Engineer: The target is DCZ12_08750, a protein from a Gammaproteobacteria bacterium in the uncharacterized family UPF0102; the stretch used may be one domain of it.
Target sequence: MLKAKTTTIGKQAEKVALHYLTQQGLTLESQNFHSRWGEIDLIMRDHNATLIFVEVRSRKKSRYGNAASSVNITKQQKLIKTALVYLQKFKSPPNTRFDVIAIDHHTGDDLNAHIQWIQNAFESQG
Starting nanobody sequence: QVQLQESGGGLVQAGGSLRLSCAASGNIRSLRIMGWYRQAPGKEREFVAAIESSGNTFYADSVKGRFTISRDNAKNTVYLQMNSLKPEDTAVYYCASVFRGYWGQGTQVTVSS

Predicted complex (target, then binder):
Amino acid sequence: MLKAKTTTIGKQAEKVALHYLTQQGLTLESQNFHSRWGEIDLIMRDHNATLIFVEVRSRKKSRYGNAASSVNITKQQKLIKTALVYLQKFKSPPNTRFDVIAIDHHTGDDLNAHIQWIQNAFESQG
Amino acid sequence: QVQLQESGGGLVQAGGSLRLSCAASGNIRSLRIMGWYRQAPGKEREFVAAIESSGNTFYADSVKGRFTISRDNAKNTVYLQMNSLKPEDTAVYYCASVFRGYWGQGTQVTVSS
């Protein structure tokens, strides 16, 4: 059985998120970083050298409402584990945070999707 | 500010056990993720284990089943119980709150064959 083509929509959403975040002044550090626990869509850096782990979510708007933009606990743990692996390469690890880019689509080919940037979307620190 | 100080390292024969401790100068309940990393001579630092304030744990594949991380928030201490030690576990072990940028000074673990 062939895999569903949701990865094509997901890759387009990642490109939109990357472009948006770059326009906001962030620089790309890494993309699609994998560990055996999961992957991180975008790893960005701001002008203060804060390392920002970004989860990109694509939601299709419907007449019954939107999917929630929050990251569930299981996904948060996978992102945390993957970030712990990423950070092992730094002798002096930077400040970090986890952000979400939520992209709401209307039906069709509307490329003017609504982008919601949720900074510090969940706590990886106390 | 949080300061982290490791202890419990030393020399041990292969198959032996050690328990590392990490004492924090502050209340570690506010530090959601605490962990251990290690660095062998000439190698890059690698992740070993982490524990959430909730008690959930994560382990590198190389130590899973042999190492146990725990935390005692009342004592502001994180532990790493290391069993079935192998020579390849020889490294300096660092306690960390890595998402907050806090690292200890490290403690040497040497496993002889």
Where on the target does the nanobody sit?

Analyst: On a greasy patch with charged edges. A target helix supplies I80, L84 and L87, with K81 and Q88 alongside; a strand adds T96 and F98; loops bring R36, W37, P93, P94 and E123. Nothing here was measured: the structures and the binding outcomes are all computed predictions. Both chains are numbered straight along the sequence, not by an antibody scheme.

Engineer: Start with F58D plus R100G. Does the pair improve predicted binding, or is it a liability?

Analyst: In the starting nanobody, F58 in CDR2 lies against the target's I80, K81 and L84, while R100 in CDR3 has no steady partner. The pair is a predicted liability, and a large one, so the starting nanobody remains the working design. The mutant has no reliable modelled placement. A likely reason is that a small, charged aspartate can't replace phenylalanine's greasy surface beside I80 and L84.

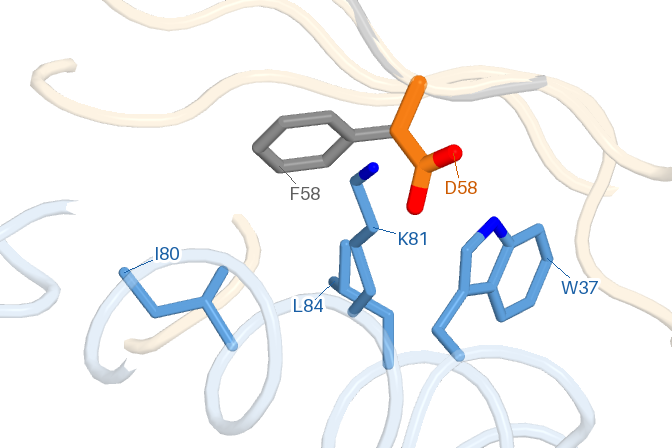
Close-up of F58D laid onto the earlier design's pose, near target residues W37, I80, K81 and L84, with the old side chain gray, the new one orange and the target's residues blue. Dashes in these pictures mark polar contacts in a single prediction; a bond that most other predictions lack is treated as absent in the text.

Engineer: How's predicted binding affected by F58R together with F99Q?

Analyst: F58 has the contacts just described. F99, in CDR3, sits among the target's I80, A83, L84, L87 and F98, and its backbone hydrogen-bonds to T96. The predicted effect is strongly negative, and the working design stands. The model can't place this mutant dependably either. Both swaps put polar groups where the target is largely greasy, and R58 would also bring positive charge near K81; either could contribute.

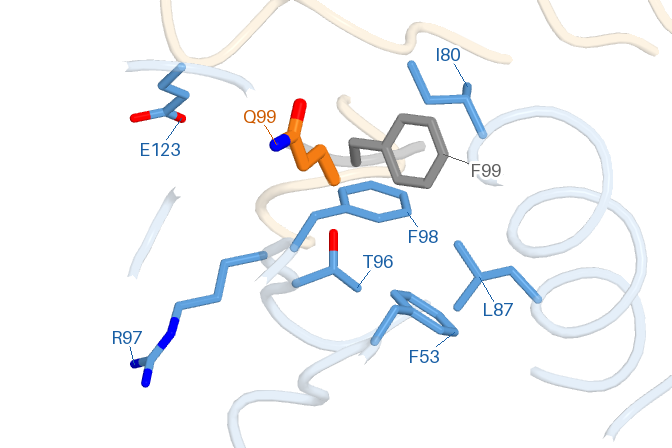
Close-up of F99Q with target residues F53, I80, L87, T96, R97, F98 and E123.

Engineer: Now asparagine at both positions, F58N and F99N. Is that mutant predicted to be a weaker or stronger partner for the target?

Analyst: The same two phenylalanines are being replaced, with the same contacts at stake. Much weaker, it appears from the predictions, and the working design is kept. Again the pose is uncertain, so there are no new contacts to trust. Asparagine is small and polar, probably a poor filler for either greasy spot, though the pair can't say which loss matters more.

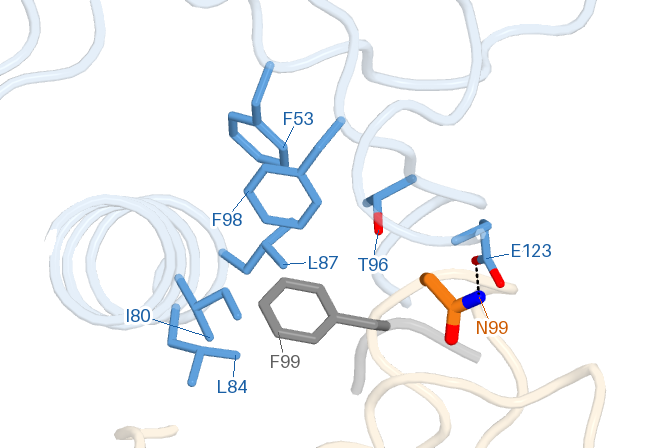
Close-up of F99N with target residues F53, I80, L84, L87, T96, F98 and E123.

Engineer: How would S30R with G101F change the predicted interaction?

Analyst: S30, in CDR1, has no steady contact, and G101, in CDR3, only grazes the target's P93. The swaps would weaken it considerably, by prediction, and aren't carried forward. No trustworthy placement emerges, and the old contacts don't explain so large a drop. Phenylalanine's bulk in place of glycine is one possible cause.

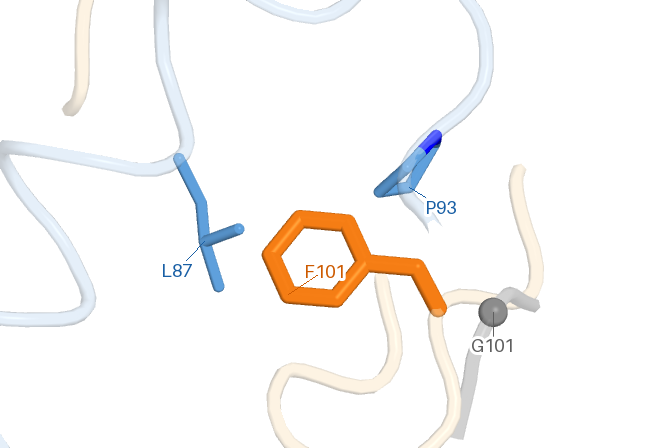
Close-up of G101F laid onto the earlier design's pose, with target residues L87 and P93.

Engineer: Would I33A and F99Y help or hurt the predicted interaction?

Analyst: I33, in CDR1, rests on the target's I80; F99 fills the greasy pocket around I80, L84 and F98. Hurt, and badly, according to the predictions. The working design is unchanged, and the mutant's pose is unreliable. Alanine offers less greasy surface, and tyrosine brings a polar hydroxyl to greasy surroundings; the two effects can't be separated here.

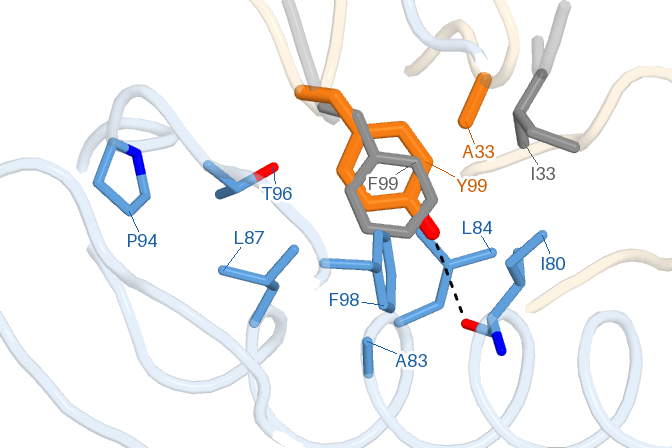
Close-up of F99Y and I33A with target residues I80, A83, L84, L87, P94, T96 and F98.

Engineer: Does R32L with F99L improve predicted binding, or is it a liability?

Analyst: R32, in CDR1, lies along the target's E123 and S124, and F99 is in its usual pocket. It's a predicted liability, plain rather than severe, and the working design holds. The model finds no dependable pose. Leucine is greasy but not aromatic at 99, and it gives up positive charge near E123 at 32; either might matter.

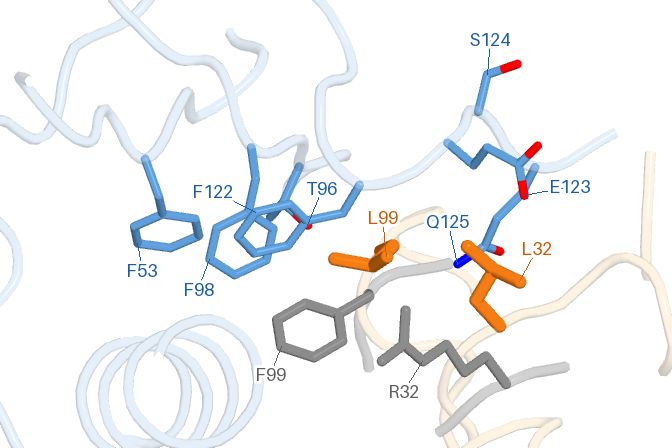
Close-up of F99L and R32L with target residues F53, T96, F98, F122, E123, S124 and Q125.

Engineer: How's predicted binding affected by E52Q plus Y59E?

Analyst: Both residues are in CDR2 and touch lightly: E52 on the target's Q77 and I80, Y59 on W37. Positively, by prediction, so this mutant becomes the working design. The new side chains keep the same light contacts, while the binder's F47 now also rests against W37. That doesn't clearly explain the gain, and neither swap can claim it alone.

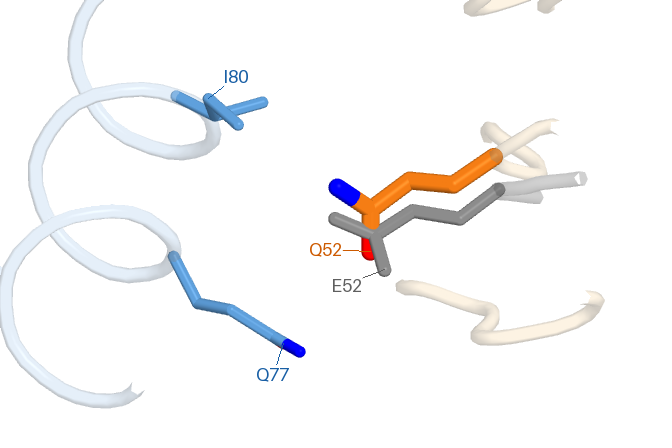
Close-up of E52Q with target residues Q77 and I80.

Engineer: From that design, R32I and G101L. Is the mutant predicted to be a weaker or stronger partner?

Analyst: Here R32 makes slight contact with the target's E123 and G126, and G101 with P93 and P94. Much weaker, it appears from the predictions; the working design stays. The pose can't be relied on. Isoleucine removes a positive charge near E123, and leucine adds bulk at a glycine; which counts more is unknown.

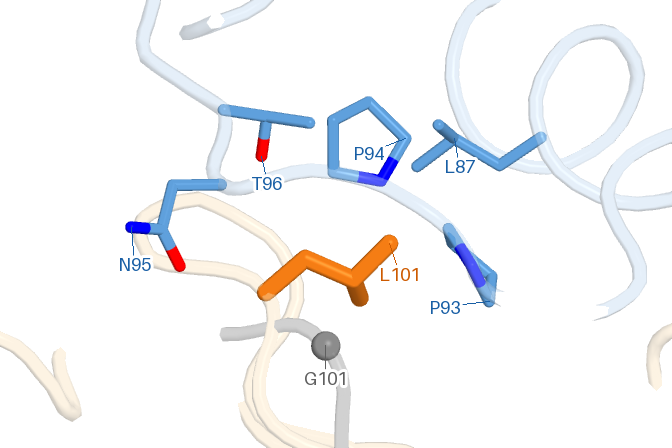
Close-up of G101L with target residues L87, P93, P94, N95 and T96.

Engineer: How would V98F with G101L change the predicted interaction?

Analyst: V98, in CDR3, sits on the target's L84 and L87, and G101 skims P93 and P94. The pair would weaken it greatly, the predictions say, so it's dropped. Yet this mutant is placed, and it gains contacts: F98 keeps both leucines, L101 presses on both prolines, and the binder's R45 hydrogen-bonds to the backbone of K91. Against that, F99 loses L84 and L87, and D61 loses its packing with R36. The added bulk may be displacing better contacts.

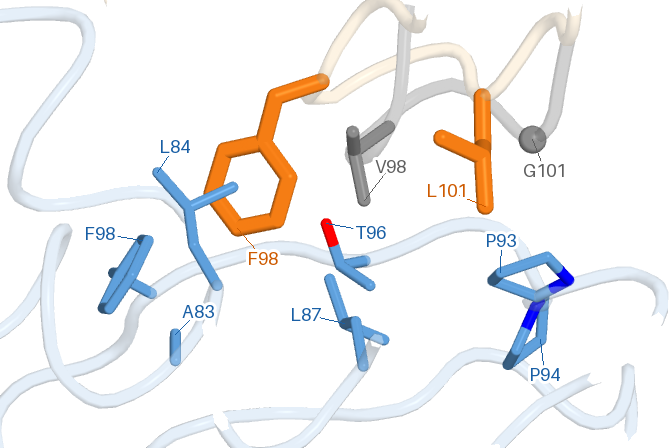
Close-up of V98F and G101L with target residues A83, L84, L87, P93, P94, T96 and F98.

Engineer: Would R100P and G101A help or hurt the predicted interaction?

Analyst: R100 just reaches the target's N95, and G101 meets P93 and P94 lightly. Hurt, by a plain margin in the predictions; the working design is retained. P100 still grazes N95, and A101 adds a touch there. The bigger change is next door, where F99 loses I80, A83 and L84 and moves against R97. Losing that greasy contact is the likely cost.

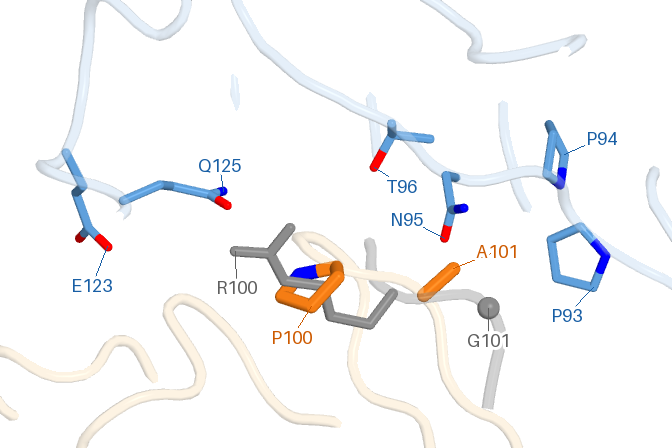
Close-up of G101A and R100P with target residues P93, P94, N95, T96, E123 and Q125.

Engineer: Does R32F with Q52G improve predicted binding, or is it a liability?

Analyst: R32 has its slight contact with the target's E123 and G126, and Q52 with Q77 and I80. A predicted liability, again plain, and not carried forward. F32 settles on Q125, I33 picks up S124, and G52 touches nothing steadily. Phenylalanine can't offer E123 a positive charge, which may be part of it, but the contacts alone don't settle the matter.

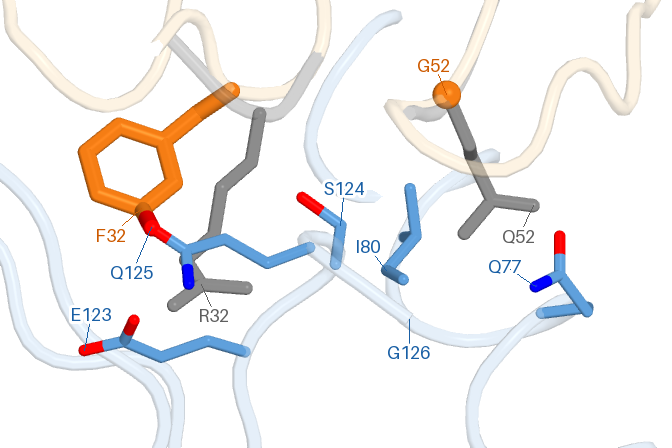
Close-up of R32F and Q52G with target residues Q77, I80, E123, S124, Q125 and G126.

Engineer: How's predicted binding affected by Q52V and G101N?

Analyst: Q52 and G101 start from the same light contacts, with Q77 and I80 and with P93 and P94 of the target. Very negatively, by prediction, so the working design remains. The model gives no pose worth interpreting. Valine loses glutamine's polar group near Q77, but such weak contacts don't account for the size of the drop.

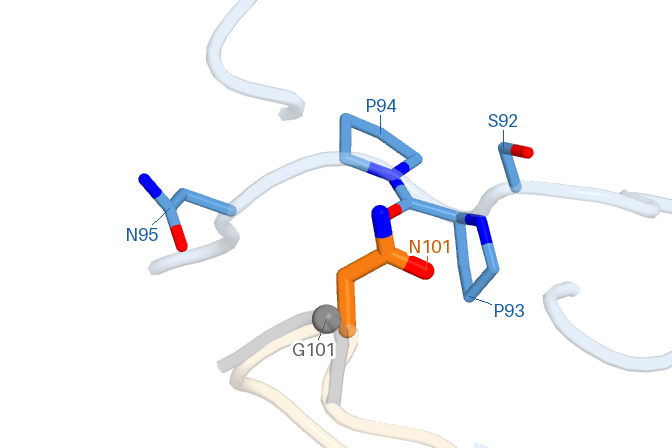
Close-up of G101N laid onto the earlier design's pose, with target residues S92, P93, P94 and N95.

Engineer: I33V with E59Y, which restores the original tyrosine. Is that mutant predicted to be a weaker or stronger partner?

Analyst: I33 rests on the target's I80, and E59 brushes W37. Stronger, it appears from the predictions, and it becomes the working design. V33 makes only light contact with L84 and S124, and F47 gives up W37, but the backbone of Y59 now hydrogen-bonds to K81. That bond may help, though the swaps came together and the credit is shared.

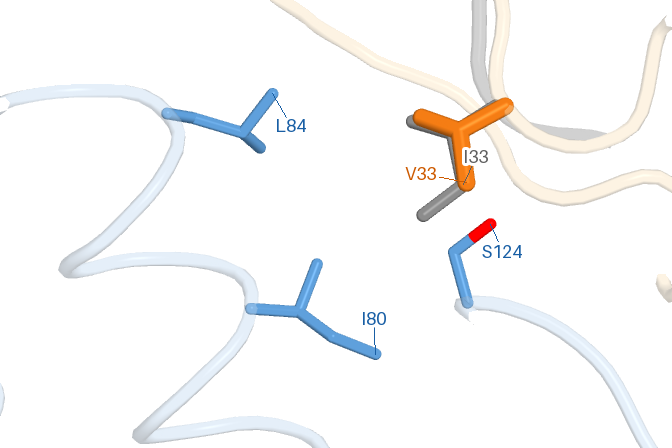
Close-up of I33V with target residues I80, L84 and S124.

Engineer: How would R32A and R100G change the predicted interaction?

Analyst: In this design R32 forms a salt bridge with the target's E123 and also lies on Q125; R100 skims N95. The predictions say it likely wouldn't change much, so the working design stays as it is. A32 keeps Q125 but loses the salt bridge, and G100 still skims N95. The contacts don't show what offsets that loss.

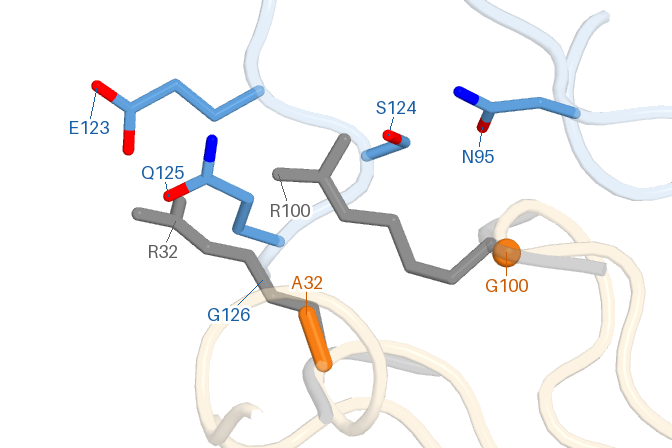
Close-up of R32A and R100G with target residues N95, E123, S124, Q125 and G126.

Engineer: Would R32N and F58Y help or hurt the predicted interaction?

Analyst: R32 has that salt bridge with E123, and F58 covers the target's Q77, I80, K81 and L84. Help, by prediction, and the mutant becomes the working design. N32 trades the salt bridge for a side-chain hydrogen bond to E123's backbone and keeps Q125. Y58 holds all four of its neighbors, probably because it stays aromatic. The gain belongs to the pair.

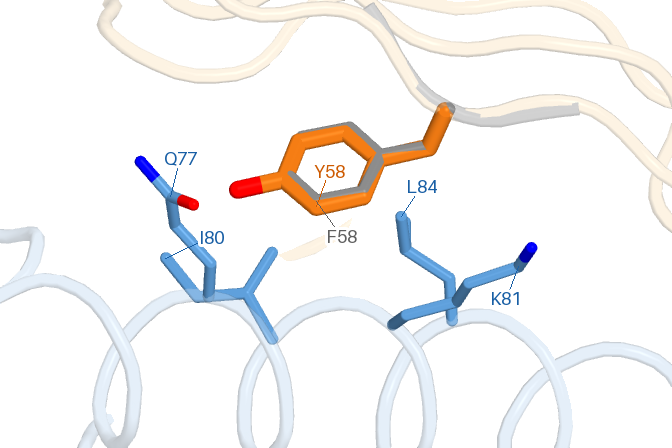
Close-up of F58Y with target residues Q77, I80, K81 and L84.

Engineer: Does A50S with N56Q improve predicted binding, or is it a liability?

Analyst: Both are in CDR2: A50 sits on the target's L84, and N56 lightly meets Q77. A predicted liability, and a large one, so the working design is kept. Q56 now lies against Q77, and Q52 hydrogen-bonds to it. But S50 has only slight contact with L84, Y58 loses I80 and L84, and N32 loses its hydrogen bond to E123. The polar gains probably don't repay those losses.

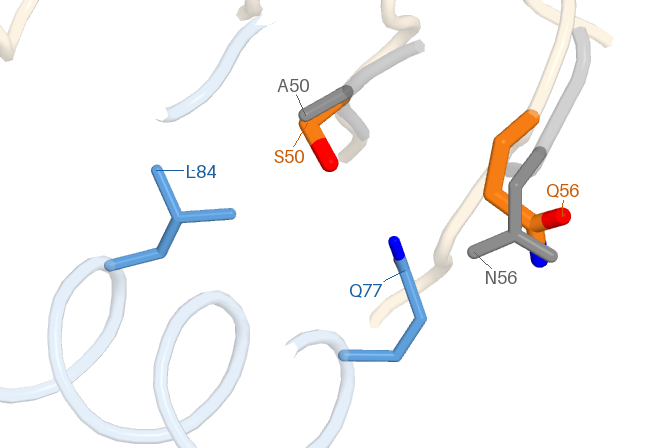
Close-up of A50S and N56Q with target residues Q77 and L84.

Engineer: Which design comes out on top, and what does it change?

Analyst: The R32N and F58Y mutant, predicted to bind far better than the starting nanobody. It differs by four swaps: R32N, I33V, E52Q and F58Y.
Best design sequence: QVQLQESGGGLVQAGGSLRLSCAASGNIRSLNVMGWYRQAPGKEREFVAAIQSSGNTYYADSVKGRFTISRDNAKNTVYLQMNSLKPEDTAVYYCASVFRGYWGQGTQVTVSS

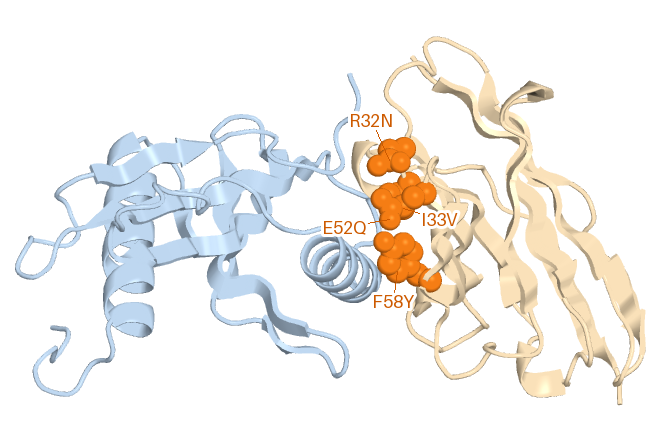
The whole final complex, with the target pale blue, the binder pale orange, and the side chains that differ from the start shown as orange spheres.

Engineer: So what does this target want from a binder?

Analyst: The predictions favor an aromatic anchor at each of two binder positions. F99 fills the pocket formed by I80, A83, L84, L87 and F98; every mutant replacing it, even with tyrosine or leucine, fares worse, though always alongside another swap. Position 58 covers I80, K81 and L84: phenylalanine and tyrosine both serve, while aspartate, arginine and asparagine appear only in failing pairs.

Around those anchors, small residues seem to suit tight places. Keep G101, since all five pairs that replace it do worse, and keep A50 against L84, with the caution that A50S was tried only with N56Q. Valine at 33 belongs to a winning pair.

Near E123, position 32 favors a polar side chain: asparagine is in the best design, and leucine, isoleucine and phenylalanine all sit in failing pairs. Alanine there, paired with R100G, comes out about level, so a salt bridge from 32 doesn't look essential. In the best design R100 makes one with E123 instead, but its value is unproven.

At 52, glutamine is favored over glycine or valine, again only from paired swaps. Above all, avoid polar or charged groups in the greasy center, and don't count new contacts as progress if they pull F99 or Y58 away from the helix.